The target was bacteriohemerythrin from Thiospirochaeta perfilievii.

Target sequence: MSKELIVEWTSIYKTGIDFIDVQHKRLFDEITKLKKLEQNSRETNREVYRILNFLEEYIIIHFSEEEAYMDKIGYDDIISHKSIHSNFIKEFDTLKNRLDSDGNYNPVQLFFFLIKWLQQHIAIEDQKYVNYQSIGK

Starting minibinder sequence: SSERRREELRRISDEIDSLEDQLFDFLRRKAESGDDDDEEIRRRTDFLMDQALEAFPIFIEILAAQ

In silico complex, binder last:
Amino acid sequence: MSKELIVEWTSIYKTGIDFIDVQHKRLFDEITKLKKLEQNSRETNREVYRILNFLEEYIIIHFSEEEAYMDKIGYDDIISHKSIHSNFIKEFDTLKNRLDSDGNYNPVQLFFFLIKWLQQHIAIEDQKYVNYQSIGK
Amino acid sequence: SSERRREELRRISDEIDSLEDQLFDFLRRKAESGDDDDEEIRRRTDFLMDQALEAFPIFIEILAAQ
Repeated sequence: MSKELIVEWTSIYKTGIDFIDVQHKRLFDEITKLKKLEQNSRETNREVYRILNFLEEYIIIHFSEEEAYMDKIGYDDIISHKSIHSNFIKEFDTLKNRLDSDGNYNPVQLFFFLIKWLQQHIAIEDQKYVNYQSIGK
Repeated sequence: SSERRREELRRISDEIDSLEDQLFDFLRRKAESGDDDDEEIRRRTDFLMDQALEAFPIFIEILAAQ
């Protein structure tokens, strides 16, 4: 069931902006890996820790590239979108601090955090700055 | 319509929030009671996470239909 949903990802989620589509696919792949992990194992803690490190790098690279793209096209609501990025960073830092403090890297907490983020992120990108380029011409 | 689309997206988002709440409520009750039936916990966790994944592709399809 879940494997077939993964196979269908690329045809549904494409924005037409290659770096965005690649980054969305990578994030969805990490969510799928989280679903497969068994709780309370050393292997699971190691994998969740790796995914947290991926997210730290993802935040830096992806948000910077999105913000640069929005500047390039003159997107008129860039301040609102940057605020969404800032809120995500705050929520991620809160989650990471809780997981580090607990010493038990719970994949369920990270899974729901990412699922909710991906929904919000895709909806905003699809409706706002991706469509802005076609209107702004 | 645009309003119907927004309501559907909100409903799906609410459904995922509800699934998250159900799972953490279940896990909290298990921890408080000292119940250590690991197989029940795994099954319930897997079921709720599967429901969340299934709701997610529907959300994407609604956005793509715009």

All structures and outcomes described here were predicted computationally, and none was measured.

## Design 1: L63→E

L63→E, in the binder's second helix, left predicted binding about the same. The leucine had rested against target A123, whereas the glutamate found no lasting partner. The binder shifted: its L23 and F59 lost their packing, while its R5, L9 and I12 met target I12, A123 and Q119, respectively. These gains may have offset the losses. The starting design was retained.

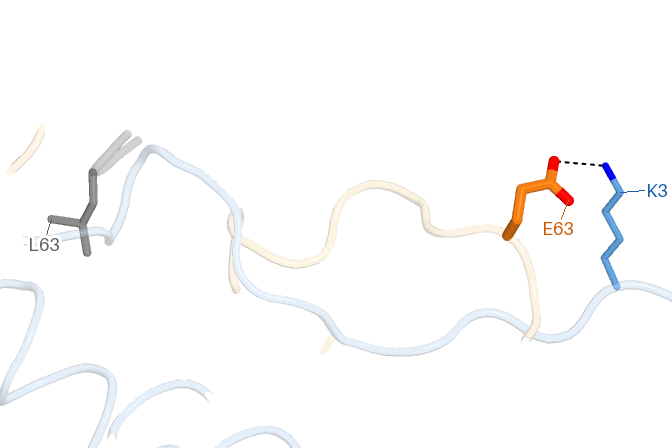
L63→E near target K3, with the old binder overlaid on the new pose, the old side chain gray, the new one orange and target residues blue. In every panel, a dashed line is a polar contact in that particular model; the description keeps to bonds found in a majority of the models.

## Design 2: R5→I

With R5→I in the first helix, the binder ranked about level with the start. Neither arginine nor isoleucine made a consistent contact with the target, which probably explains why trading a charge for a hydrophobic group mattered so little. The mutation was not kept.

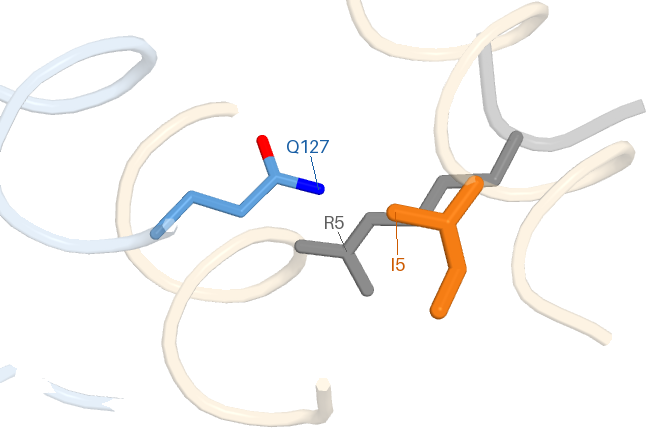
R5→I shown with target Q127.

## Design 3: D46→N

The predicted effect of D46→N, in the second helix, was neutral. The aspartate had formed a salt bridge with target K35, and the similarly sized but uncharged asparagine only grazed that lysine. The bridge therefore appeared dispensable, though removing it brought no benefit and D46 stayed.

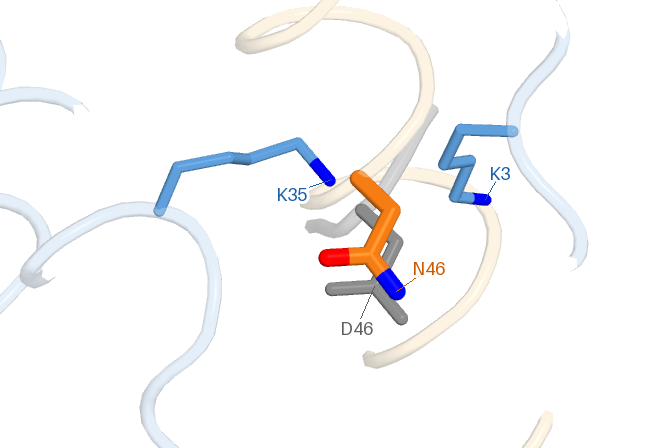
D46→N with target K3 and K35.

## Design 4: D46→H

D46→H, at the same binder position, also made no real difference to computed binding. Histidine gave up the salt bridge and made only glancing contact with target K35 and E38. Exposed ion pairs often contribute little because water solvates the separated charges well, which could account for both results here. The start remained the best design so far.

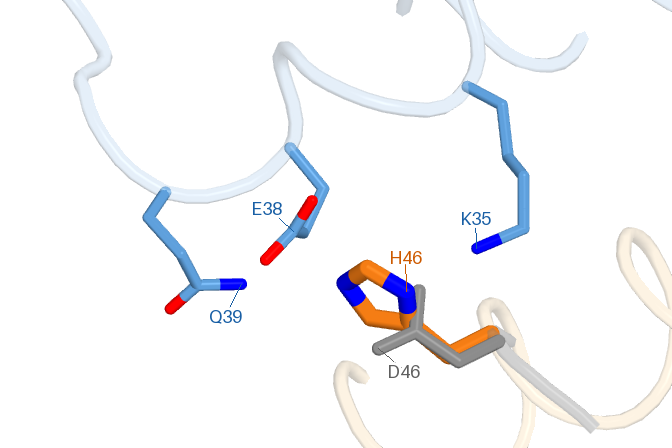
D46→H beside target K35, E38 and Q39.

## Design 5: A64→R

A64→R, near the end of the second helix, gave a better predicted binder. Alanine had scarcely reached target I12. Arginine hydrogen-bonded to that residue's backbone and packed against both it and target Q127, although binder F56 lost contact with target I115. The gain plausibly came from a side chain long enough to bring a hydrogen-bond donor to the target loop. R64 was carried forward.

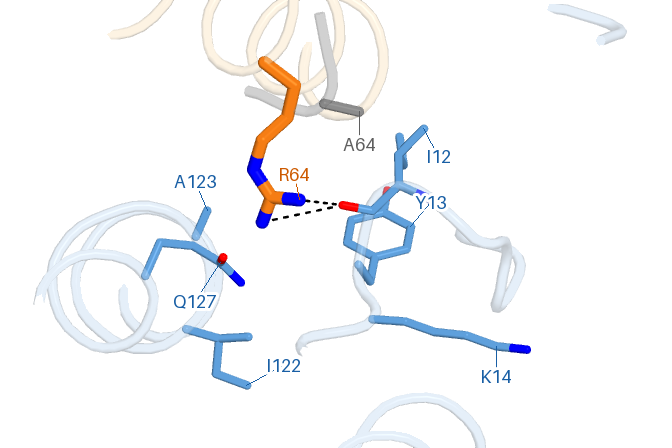
A64→R among target I12, Y13, K14, I122, A123 and Q127.

## Design 6: E20→K

Computed binding went down with E20→K in the first helix. The glutamate had lain against target F112 and K116 and formed a salt bridge with the latter. Lysine kept only the F112 contact, while binder S13 gained a hydrogen bond to target K116. Replacing an attraction with a like charge was the likely cost in this setting, and the mutation was dropped.

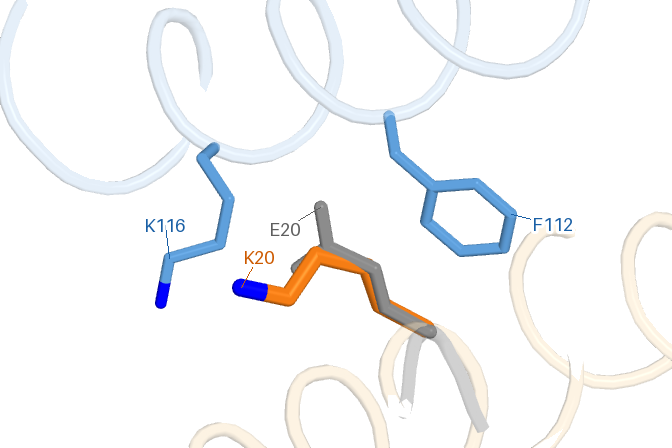
E20→K with target F112 and K116.

## Design 7: F56→Y

The design carrying F56→Y in the second helix ranked lower than the best design so far and was set aside. Tyrosine preserved the phenylalanine's contacts with target Y13, L118 and Q119 and added F28, while binder D50 gained packing against target K35. The contacts alone did not explain the decline. One possibility is the cost of burying a hydroxyl in a largely nonpolar site.

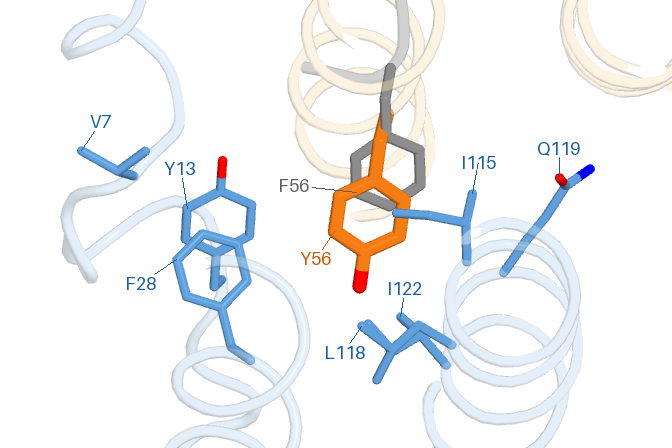
F56→Y surrounded by target Y13, F28, I115, L118 and Q119.

## Design 8: L63→M

L63→M, in the second helix, left the ranking essentially unchanged. Methionine sat against target A123 just as leucine had, suggesting that either hydrophobic side chain could cover this small patch. Leucine was retained.

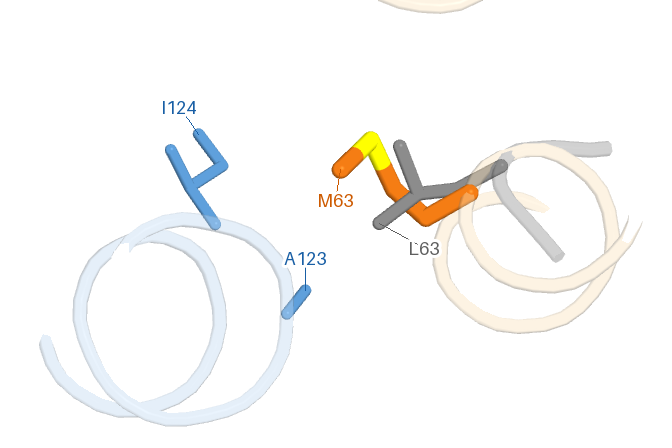
L63→M next to target A123 and I124.

## Design 9: F59→M

F59→M, in the second helix, had a negative predicted effect. The phenylalanine had spanned target Q119 and I124, but methionine held only Q119. A broad, rigid ring probably covered this stretch of target helix better than a narrow, flexible chain could. F59 stayed.

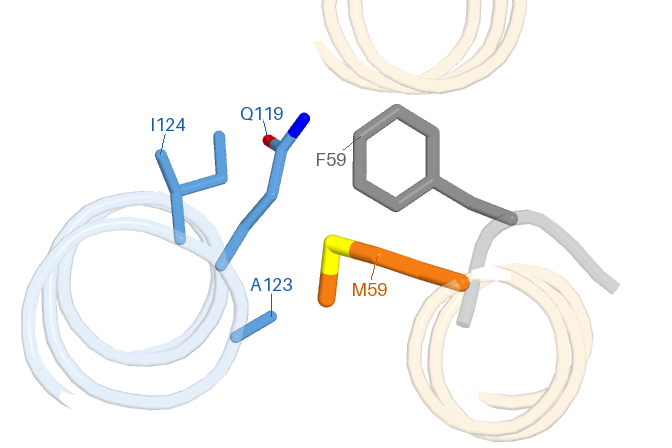
F59→M with target Q119, A123 and I124.

## Design 10: E20→Y

E20→Y, in the first helix, produced a far poorer predicted binder and was discarded. The variant could not be placed reliably on the target, so its contacts were unknown. Tyrosine cannot reproduce the glutamate's salt bridge to target K116, and its ring may have crowded target F112, but both explanations remained conjecture.

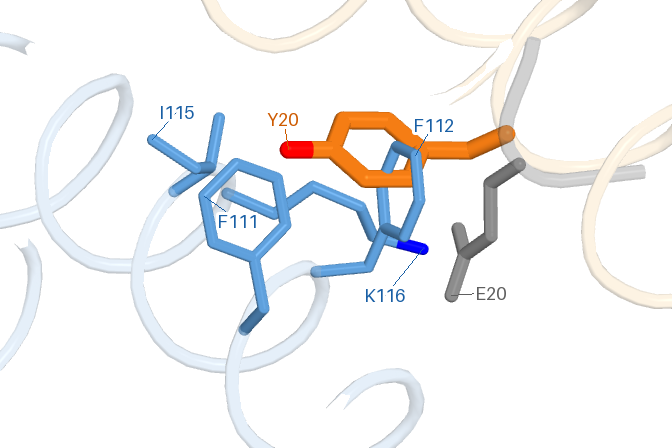
E20→Y near target F112 and K116, with the variant overlaid on the earlier design's pose.

## Design 11: L27→H + F59→L

The pair L27→H + F59→L, one mutation in each helix, ranked far worse and was not kept. Binder position 27 had no stable target contact before or after. At position 59, firm packing against target Q119 and I124 gave way to faint contact with Y13 and Q119, and the binder moved. Loss of the ring may have contributed, as in design 9, but the histidine's share could not be separated.

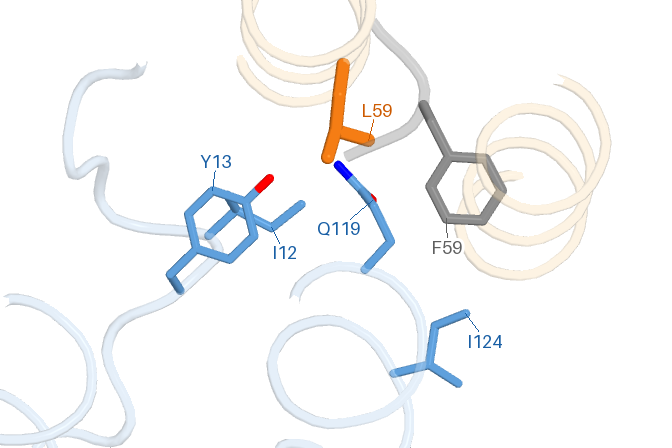
F59→L with target I12, Y13, Q119 and I124.

## Design 12: F24→L

Computed binding went up with F24→L in the first helix. Leucine touched the same target residues as phenylalanine, V108 and Q109. Elsewhere, binder I16 gained packing against target F112, and binder D46 regained its salt bridge with target K35. The smaller side chain may have let the helices settle more snugly against the target. L24 joined R64 in the best design so far.

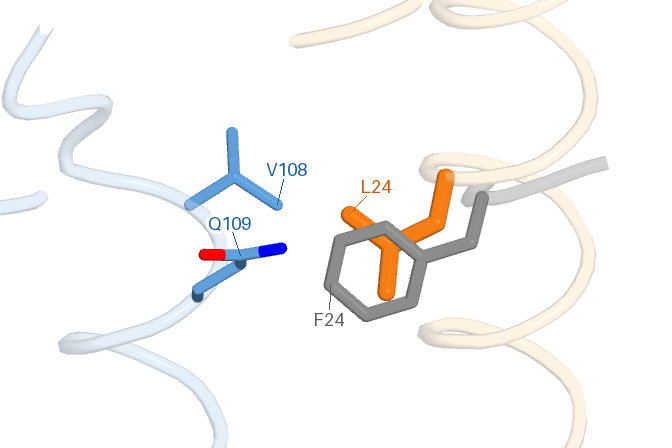
F24→L beside target V108 and Q109.

## Design 13: P57→F

With P57→F in the second helix, the design ranked higher. Proline had only brushed target I12 and Y13, whereas phenylalanine packed against the target aromatics W9 and F28. The salt bridge from binder D46 to target K35 disappeared again. Added hydrophobic contact could explain the gain, as could removing a proline, which interrupts a helix's backbone hydrogen bonds. F57 was carried forward.

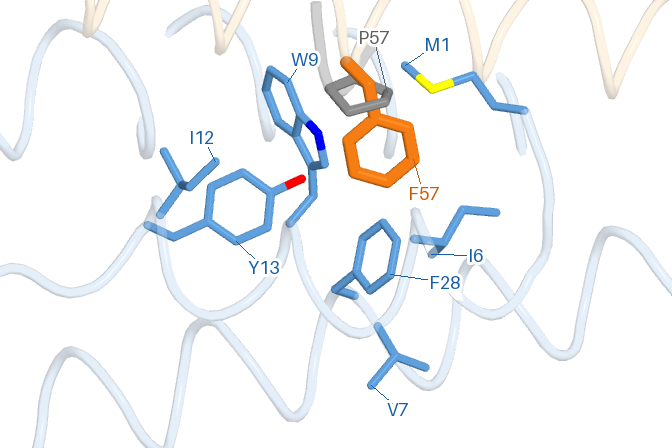
P57→F among target W9, I12, Y13 and F28.

## Design 14: R42→Y

R42→Y, in the second helix, had no appreciable predicted effect. The arginine's salt bridge to target E38 was lost, and tyrosine made no lasting contact in its place. Meanwhile, binder D46 paired with target K35 once more. Either one bridge compensated for the other or neither mattered much. R42 was retained.

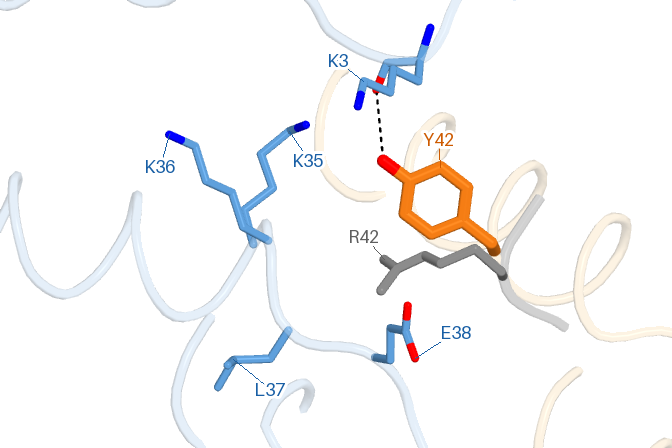
R42→Y with target K35, K36, L37 and E38.

## Design 15: E20→L + E54→Y

Computed binding went down sharply with E20→L + E54→Y, in the first and second helices. Leucine still met target F112 but could not form the salt bridge to K116. Tyrosine reached target M1 from a position that had lacked a stable partner, and binder L24 and L27 both came away from target V108. The first helix appeared to have loosened, though neither mutation could be blamed alone. Both were dropped.

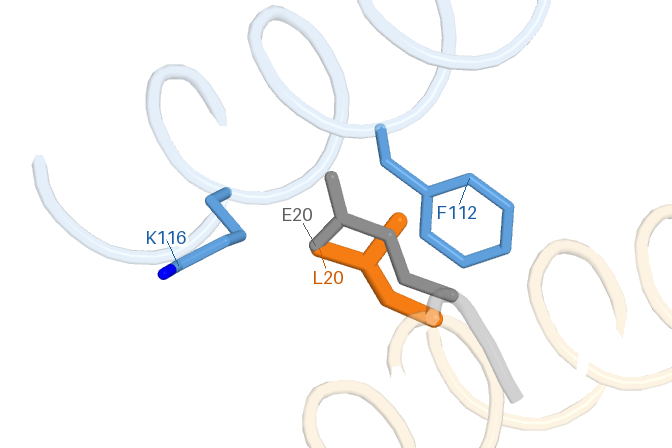
E20→L beside target F112 and K116.

## Design 16: F56→Y + F57→I

The adjacent second-helix mutations F56→Y + F57→I gave a poorer predicted binder and were not adopted. Tyrosine kept the contacts with target L118 and Q119 but lost I115. Isoleucine met target V7 in place of W9 and F28. Weaker coverage of this hydrophobic patch was a plausible cause. Since F56→Y had already ranked lower by itself, the result said little about isoleucine.

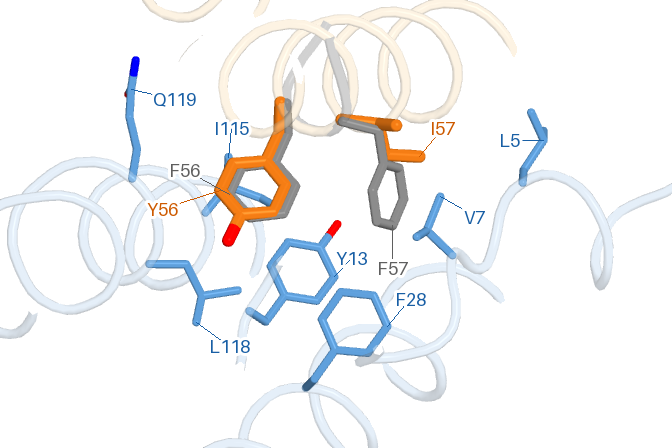
F56→Y + F57→I with target V7, F28, I115, L118 and Q119.

## Design 17: E20→K + R44→V

E20→K + R44→V, one mutation in each helix, ranked about even with the best design so far, which was retained. Lysine again kept contact with target F112 and lost the bridge to K116, while binder position 44 had no consistent partner in either form. The contacts did not explain the contrast with design 6. The valine, or the L24 and F57 acquired since then, may have cushioned the loss.

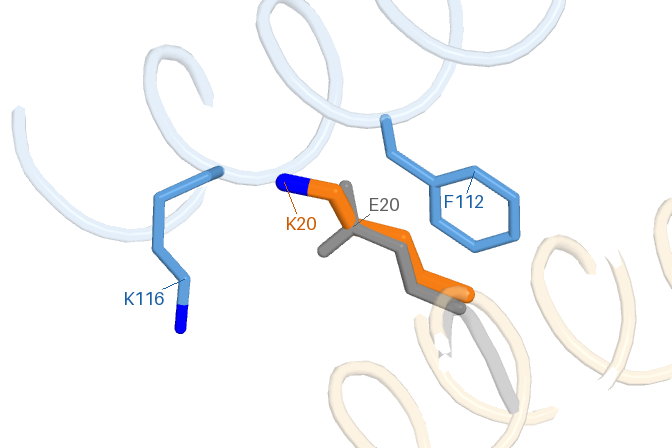
E20→K shown against target F112 and K116.

## Design 18: F57→V + E61→R

The predicted effect of F57→V + E61→R, a turn apart in the second helix, was positive, and both were kept. Valine held on to target W9 and exchanged F28 for L5 and E8. Binder E61 had lacked a stable partner, whereas arginine packed against target E8 and formed a salt bridge with it.

Elsewhere, binder D46 regained its bridge to target K35, binder F59 met target A123, and binder R64 stopped packing against target I12. The compact valine may have made room for a favorable charge pairing at E8, but neither mutation was tested alone.

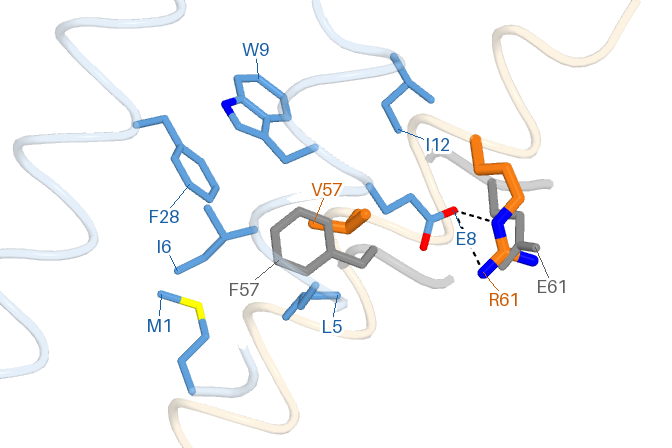
F57→V + E61→R among target L5, E8, W9, I12 and F28.

## The final design

Design 18 was the best overall. It carried F24→L + P57→V + E61→R + A64→R, ranked far better than the start and had a confidently predicted interface.

Final sequence: SSERRREELRRISDEIDSLEDQLLDFLRRKAESGDDDDEEIRRRTDFLMDQALEAFVIFIRILRAQ

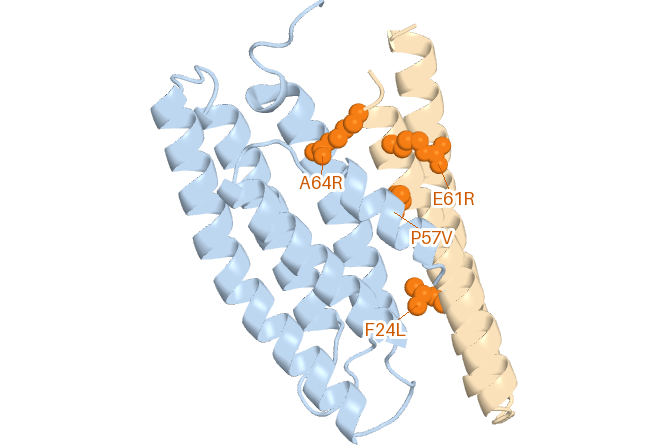
The whole final complex, with the target pale blue, the binder pale orange and side chains that differ from the start as orange spheres.

## What the predictions favored

The predictions favored a hydrophobic binder face laid along the target helix that bears V108, F111, F112 and I115. Binder I16, L19, L23, L24 and L27 covered it from the first helix, and M49, A52 and L53 from the second. At position 24, leucine was preferred to phenylalanine.

Phenylalanine was the best residue tried at binder position 56, among target W9, F28, I115, L118 and Q119, and at position 59, against target Q119 and A123. Position 57 did better with a nonpolar side chain reaching target W9: phenylalanine or, better still, valine together with R61 facing target E8. Arginine also suited position 64, where it ended up hydrogen-bonded to the backbone of target I12 and Y13 and paired with target D126.

Opposite target K116, the binder carried the acidic D17 and E20. Glutamate was the safest choice at position 20, although lysine was tolerated in one combination. The salt bridges from binder R42 and D46 appeared dispensable, and position 63 accepted both replacements tried.

The predictions argued against tyrosine at binder positions 20 and 56, proline at 57 and methionine at 59, and against the pairs L27→H + F59→L and E20→L + E54→Y.